# A helical minibinder against glycine cleavage system H protein

A phenylalanine on a β strand, with valines and many acidic residues around it, is the landmark of this site on the bacterial glycine cleavage system H protein.

Target sequence: MEFPKELRYSEEHEWTKTEDGNKVRIGITAFAQDELGDIVFVELPEVGDELTADEPFGSVESVKTVSELYAPVSGKVVEVNTDLDDSPELVNESPYEKAWMVVVELSDSSELEKLMTAEQYEELIKED

The starting binder has 64 residues and meets the site with its first and third helices.

Starting sequence: SRAEMKRRRRKYRELILEAAEEYGDNREKLRAKFEEILRRAAREGGDDEFMMKALRRLAEILLR

Nothing here is measured in a lab: the structures are predicted, and each effect is called from how the model rates the interface. Every trial is built on, and compared with, the running best. Swaps are always in the binder, and the partners they touch are the target's.

## Around the target's Val40, Phe41 and Glu61

Trial 1 swaps arginine 57 to valine, and predicted binding is greatly reduced. In helix 3, the arginine hydrogen-bonds to the target's Ile39 backbone and lies against Val40. Valine is probably too short to reach, though the model cannot place this variant reliably. The starting design stays the running best.

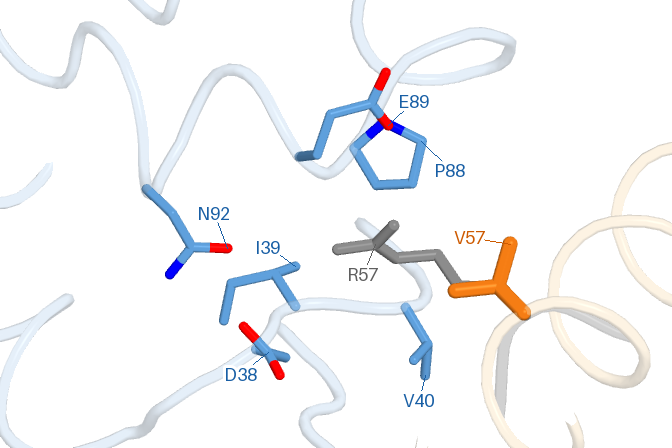
Arginine 57 to valine, laid onto the earlier pose near Ile39 and Val40, with the old side chain gray, the new one orange and target residues blue. Only one of the repeated predictions is pictured each time, with dashes for its possible hydrogen bonds; a bond that most other predictions lack is treated as absent in the text.

In trial 2, arginine 9 to glutamine is computed to be strongly unfavorable. This helix 1 arginine rests on the target's Phe41 and forms a salt bridge with Glu61. Glutamine is shorter and uncharged, which may be why no dependable pose emerges.

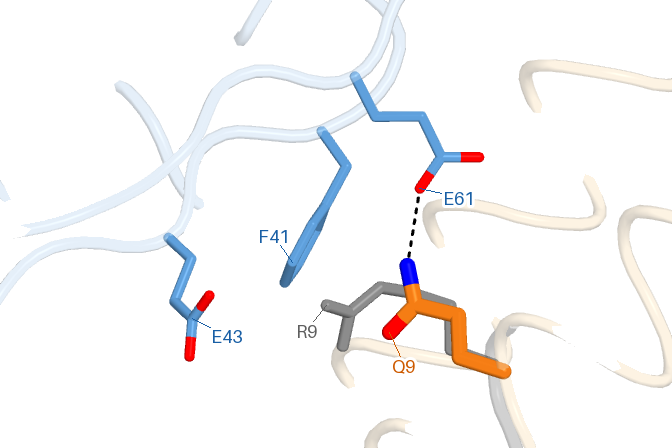
Arginine 9 to glutamine, with the target's Phe41, Glu43 and Glu61.

Trial 3, arginine 10 to asparagine, is expected to reduce affinity sharply. The neighboring arginine also pairs with the target's Glu61, while lying against it and Val66. Asparagine offers neither charge nor much nonpolar surface, but the pose is too uncertain to say which matters.

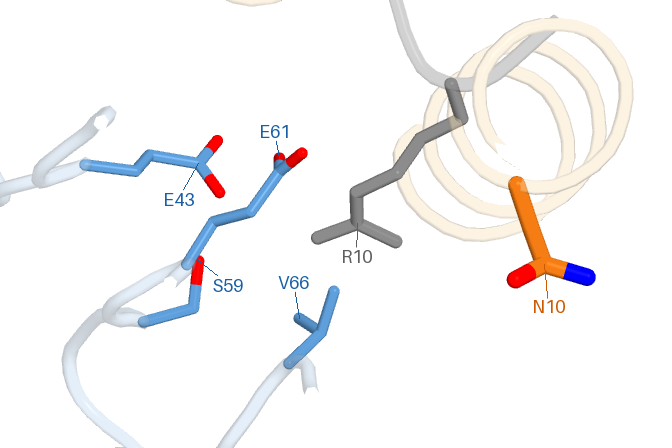
Arginine 10 to asparagine, with the target's Ser59, Glu61 and Val66.

Trial 4 combines arginine 9 to asparagine with phenylalanine 50 to lysine, and predicted binding is reduced. Asn9 keeps only a hydrogen bond to the target's Glu61. In helix 3, Phe50 lies against Asp85 and Asp86, whereas Lys50 touches Phe41, hydrogen-bonds to the Val42 backbone and forms a salt bridge with Asp85. Gains at 50 may partly offset losses at 9, but neither swap is kept.

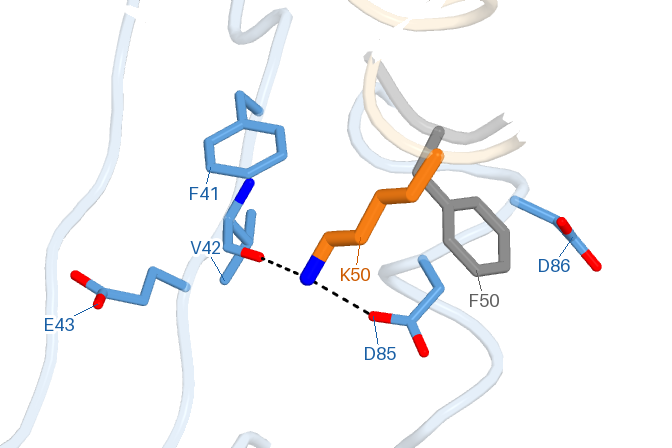
Phenylalanine 50 to lysine, with the target's Phe41, Val42, Asp85 and Asp86.

Arginine 10 to phenylalanine and alanine 54 to leucine, together in trial 5, are computed to be very unfavorable. The first removes a salt bridge to the target's Glu61, and the second adds bulk where alanine already touches Phe41. Crowding is plausible, but there is no trustworthy pose, and either swap could be responsible.

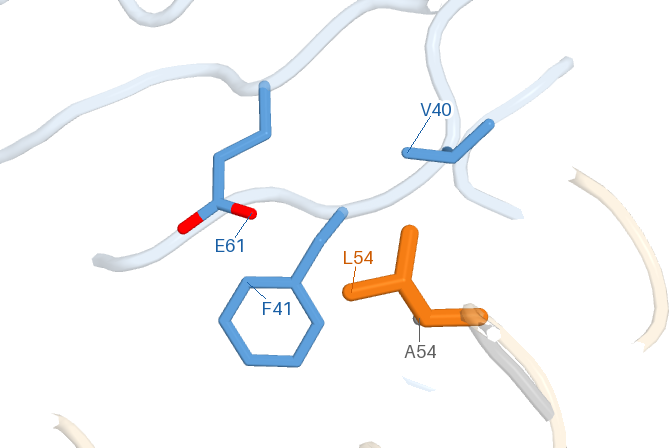
Alanine 54 to leucine, laid onto the earlier pose beside the target's Val40, Phe41 and Glu61.

## The Ser62 loop and the face of helix 3

Trial 6 takes arginine 13 to glutamate, and predicted binding falls steeply. From helix 1, the arginine hydrogen-bonds to the target's Ser62 backbone and leans on Val66. Glutamate loses these contacts and sits close to Glu61, where like charges probably repel. The binder's Arg10 also stops packing against Glu61.

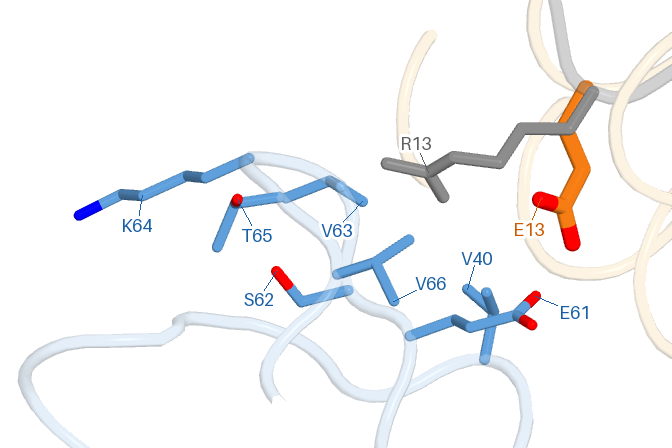
Arginine 13 to glutamate, with the target's Glu61, Ser62 and Val66.

Trial 7 pairs glutamate 4 to alanine with methionine 51 to glycine, and predicted binding is improved. Neither original residue, in helices 1 and 3 respectively, touches the target steadily. Ala4 stays clear and Gly51 only grazes Phe41. Elsewhere, the binder's Arg10 gains a hydrogen bond to Ser59, and its Lys53 stops packing against Asp86. Less negative charge or less bulk might help, but the contacts do not settle it. Both swaps enter the running best.

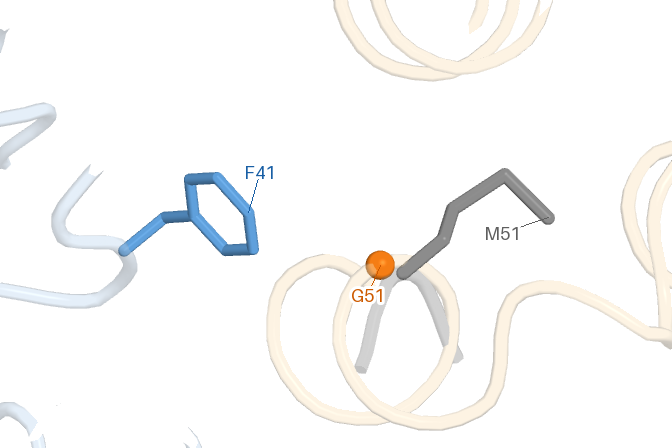
Methionine 51 to glycine, with the target's Phe41.

In trial 8, isoleucine 61 to glutamine is expected to reduce affinity considerably. Both side chains, late in helix 3, touch the target's Asp38 and Val63, so the likely difference is that an amide suits the valine less well than hydrocarbon does. The binder's Arg57 gains a hydrogen bond to the Asp86 backbone, while its Lys53 loses that bond and its Arg10 lets go of Ser59.

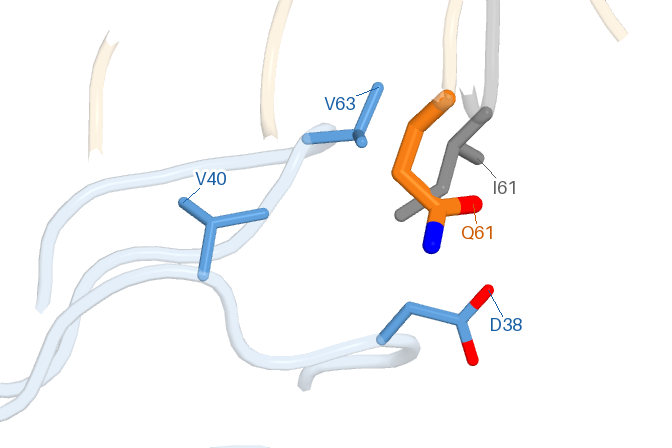
Isoleucine 61 to glutamine, with the target's Asp38, Val40 and Val63.

Trial 9, phenylalanine 50 to arginine, is computed to be favorable. Where the ring merely lies against the target's Asp85 and Asp86, arginine runs along Phe41 and Asp85, hydrogen-bonds to the backbones of Val42 and Asp85, and pairs with the Asp85 carboxylate. A long cation seems a better match for this acidic patch, even though the binder's Lys53 loses a salt bridge to Asp86. Arg50 is carried forward.

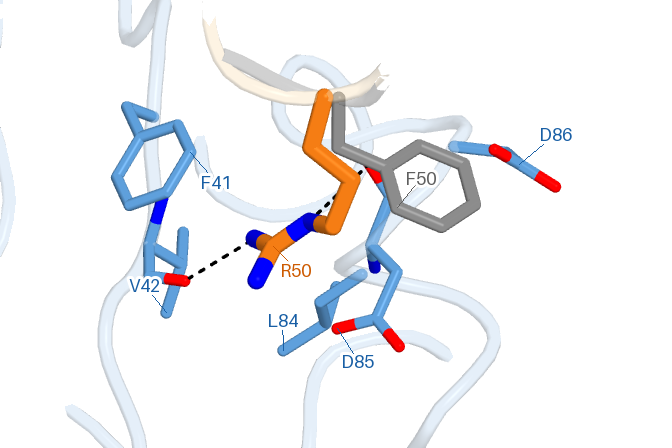
Phenylalanine 50 to arginine, with the target's Phe41, Val42, Asp85 and Asp86.

With arginine 10 to tyrosine and arginine 50 to histidine in trial 10, predicted binding is reduced. Tyr10 still lies against the target's Glu61 and Val66, without the salt bridge. His50 retains only its packing against Asp85. The lost polar bonds at 50 are a plausible cause, but the swaps cannot be separated here.

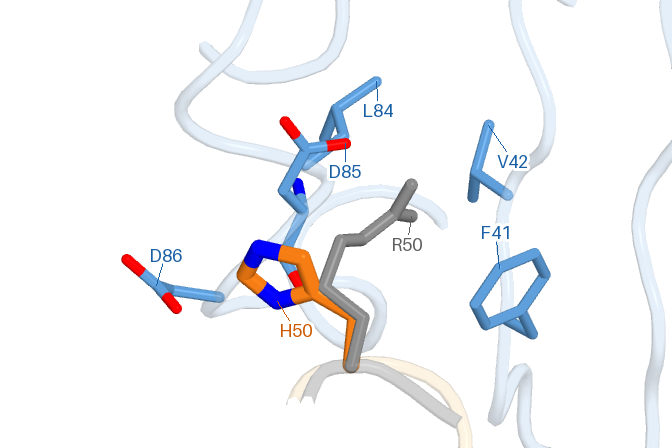
Arginine 50 to histidine, with the target's Phe41, Val42 and Asp85.

## The edges at Glu46 and Asp86

Trial 11, arginine 2 to methionine plus arginine 13 to histidine, is computed to be strongly unfavorable. At the start of helix 1, methionine gives up the salt bridge to the target's Glu46. His13 keeps the Ser62 backbone bond but moves from Val66 to Glu61, and the binder's Arg57 loses its bond to Ile39. Both swaps remove positive charge facing an acidic surface, so either may contribute.

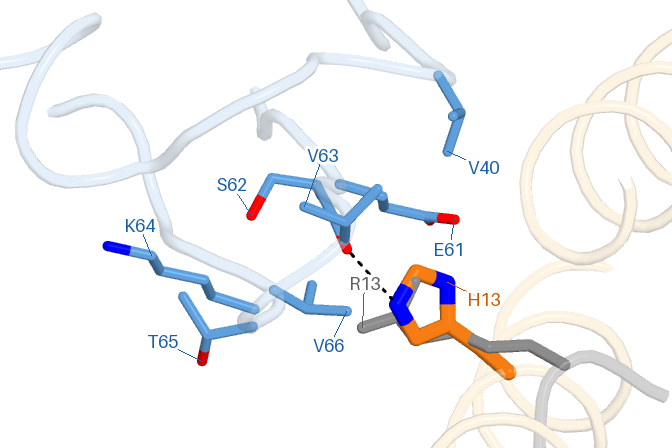
Arginine 13 to histidine, with the target's Glu61, Ser62 and Val66.

Arginine 2 to lysine, in trial 12, leaves predicted binding essentially unchanged. Lysine preserves the salt bridge to the target's Glu46, suggesting that either cation serves. The binder's Arg64 also picks up a salt bridge to Asp38, to no evident benefit. The running best keeps Arg2.

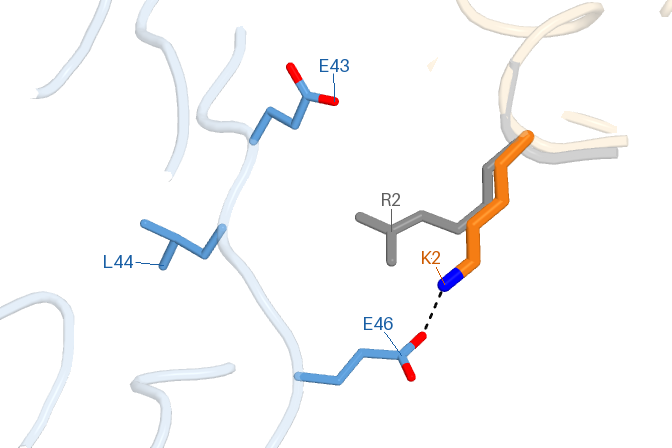
Arginine 2 to lysine, with the target's Glu43, Leu44 and Glu46.

Trial 13 swaps lysine 53 to glutamate and is computed to be about neutral. This helix 3 position loses its hydrogen bond to the target's Asp86 backbone, and the binder's Arg50 loses its bond to the Asp85 backbone. The binder's Arg57 may compensate, leaving Ile39 to bond with the Val40 and Asp86 backbones and touch Pro88. Lys53 stays.

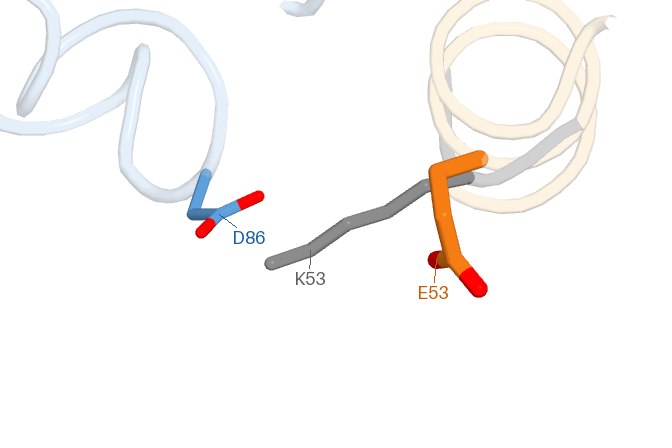
Lysine 53 to glutamate, with the target's Asp86.

## Between the target's Val66 and Pro88

Trial 14, arginine 10 to leucine, is expected to enhance affinity. Leucine gives up the salt bridge and only brushes the target's Glu61 and Val66, while the binder's Arg9 now packs against Glu61 as well as pairing with it. Perhaps a compact, helix-favoring residue lets Arg9 settle in. Asparagine favors helices poorly and the aromatics are bulkier, though those come only in paired swaps. Leu10 joins the running best.

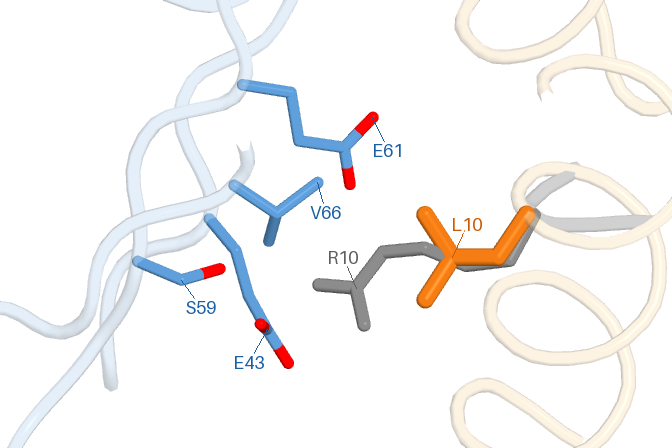
Arginine 10 to leucine, with the target's Ser59, Glu61 and Val66.

In trial 15, arginine 57 to methionine makes little difference to predicted binding. Methionine loses the bond to the target's Ile39 backbone but stays against Val40 and reaches Pro88, while the binder's Arg13 adds contact with Thr65. Set beside the valine result, this suggests that reach matters more than charge here. Arg57 remains.

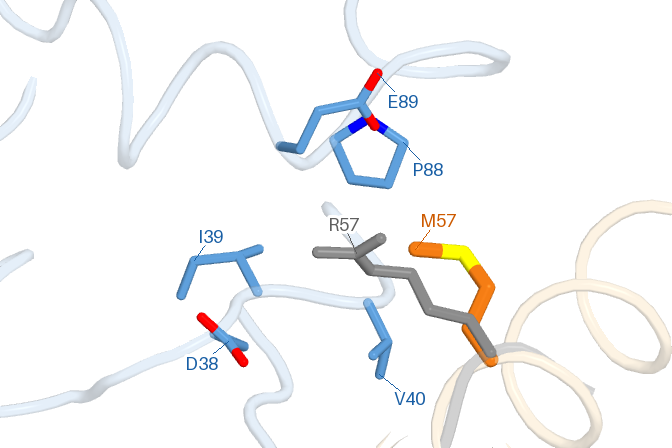
Arginine 57 to methionine, with the target's Ile39, Val40 and Pro88.

Trial 16 takes arginine 13 to glutamine, and predicted binding is reduced. Glutamine hydrogen-bonds to the target's Glu61 instead of reaching Ser62 and Val66, and the binder's Leu10 replaces Arg9 in packing against Glu61. A shorter, neutral donor seems an incomplete substitute.

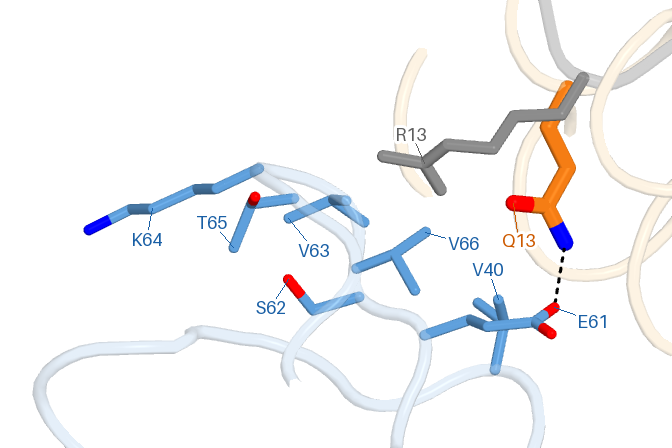
Arginine 13 to glutamine, with the target's Glu61, Ser62 and Val66.

Trial 17 revisits lysine 53 to glutamate, now alongside Leu10, and predicted binding is again about the same. The bond to the target's Asp86 disappears, and the binder's Arg57 once more shifts from Ile39 toward Val40, Asp86 and Pro88, perhaps covering the loss. The swap is not kept.

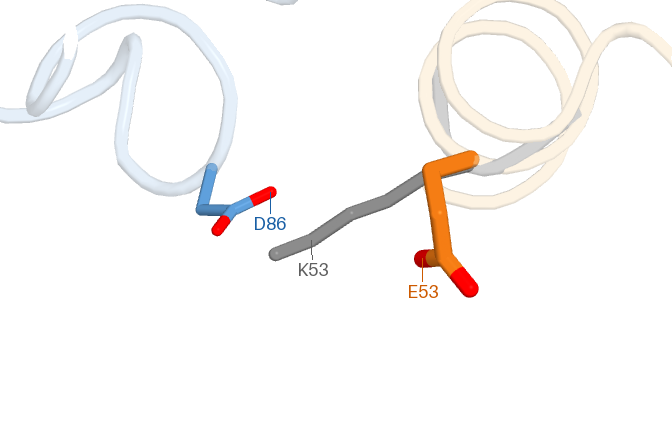
Lysine 53 to glutamate, with the target's Asp86.

Arginine 9 to asparagine, alone in trial 18, is expected to reduce affinity greatly. The arginine spans the target's Phe41 and Glu61, whereas asparagine holds no steady contact. As with glutamine, length and charge vanish together, and both probably matter.

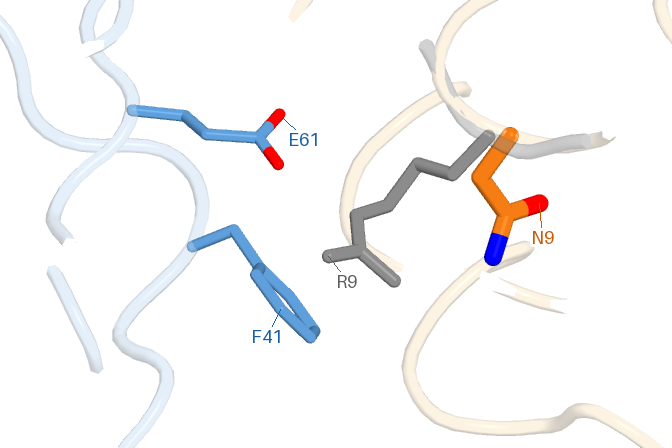
Arginine 9 to asparagine, with the target's Phe41 and Glu61.

Trial 19 combines arginine 2 to histidine with arginine 13 to serine, and is computed to be very unfavorable. His2 only skims the target's Glu46 in place of the salt bridge, and Ser13 loses Ser62 and Val66 altogether. This fits the other swaps at 13, although position 2 may share the cost.

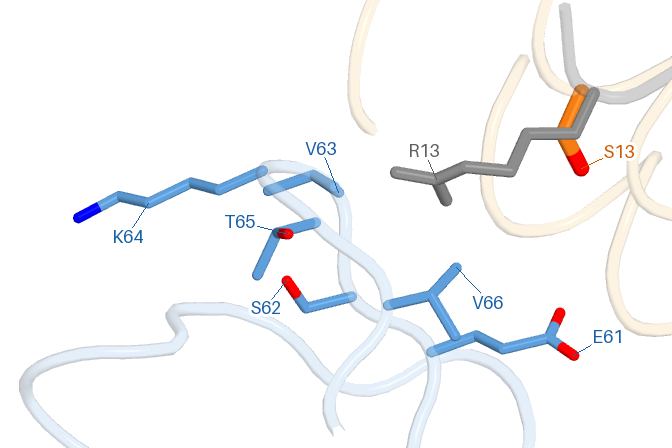
Arginine 13 to serine, with the target's Glu61, Ser62 and Val66.

## The whole interface

The overall best is the design from trial 14, carrying glutamate 4 to alanine, arginine 10 to leucine, phenylalanine 50 to arginine and methionine 51 to glycine. Its interface is confidently modelled, and predicted binding is greatly improved over the start.

Final sequence: SRAAMKRRRLKYRELILEAAEEYGDNREKLRAKFEEILRRAAREGGDDERGMKALRRLAEILLR

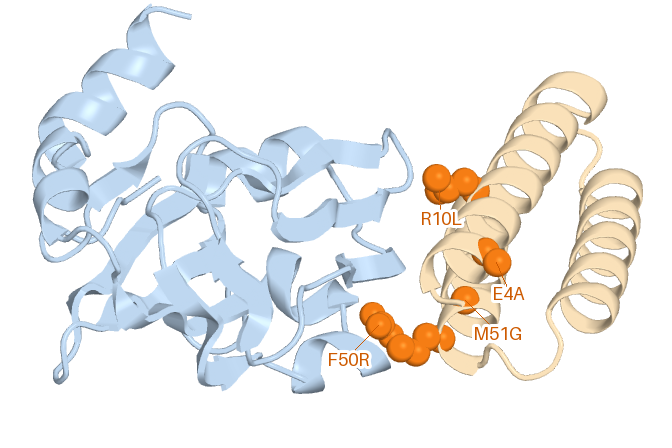
The final complex, with the target pale blue, the binder pale orange and side chains that differ from the start as orange spheres.

The predictions favor long cations that combine packing with polar bonds: the binder's Arg9 across the target's Phe41 and Glu61, Arg13 at Ser62 and Val66, and Arg50 between Phe41, Val42 and Asp85. Position 57 appears to need a long side chain over Val40, charged or not, and position 61 a hydrophobic one against Val63. Position 2 accepts either arginine or lysine opposite Glu46.

Positive charge is not favored everywhere, since leucine outdoes arginine at 10 and position 53 tolerates glutamate. Ala4 and Gly51 are supported only as a pair, and the case for keeping 54 small is tentative. The predictions argue against shortening 9, 13 or 57, placing an amide at 10 or 61, and bringing an acid up to the target's Glu61.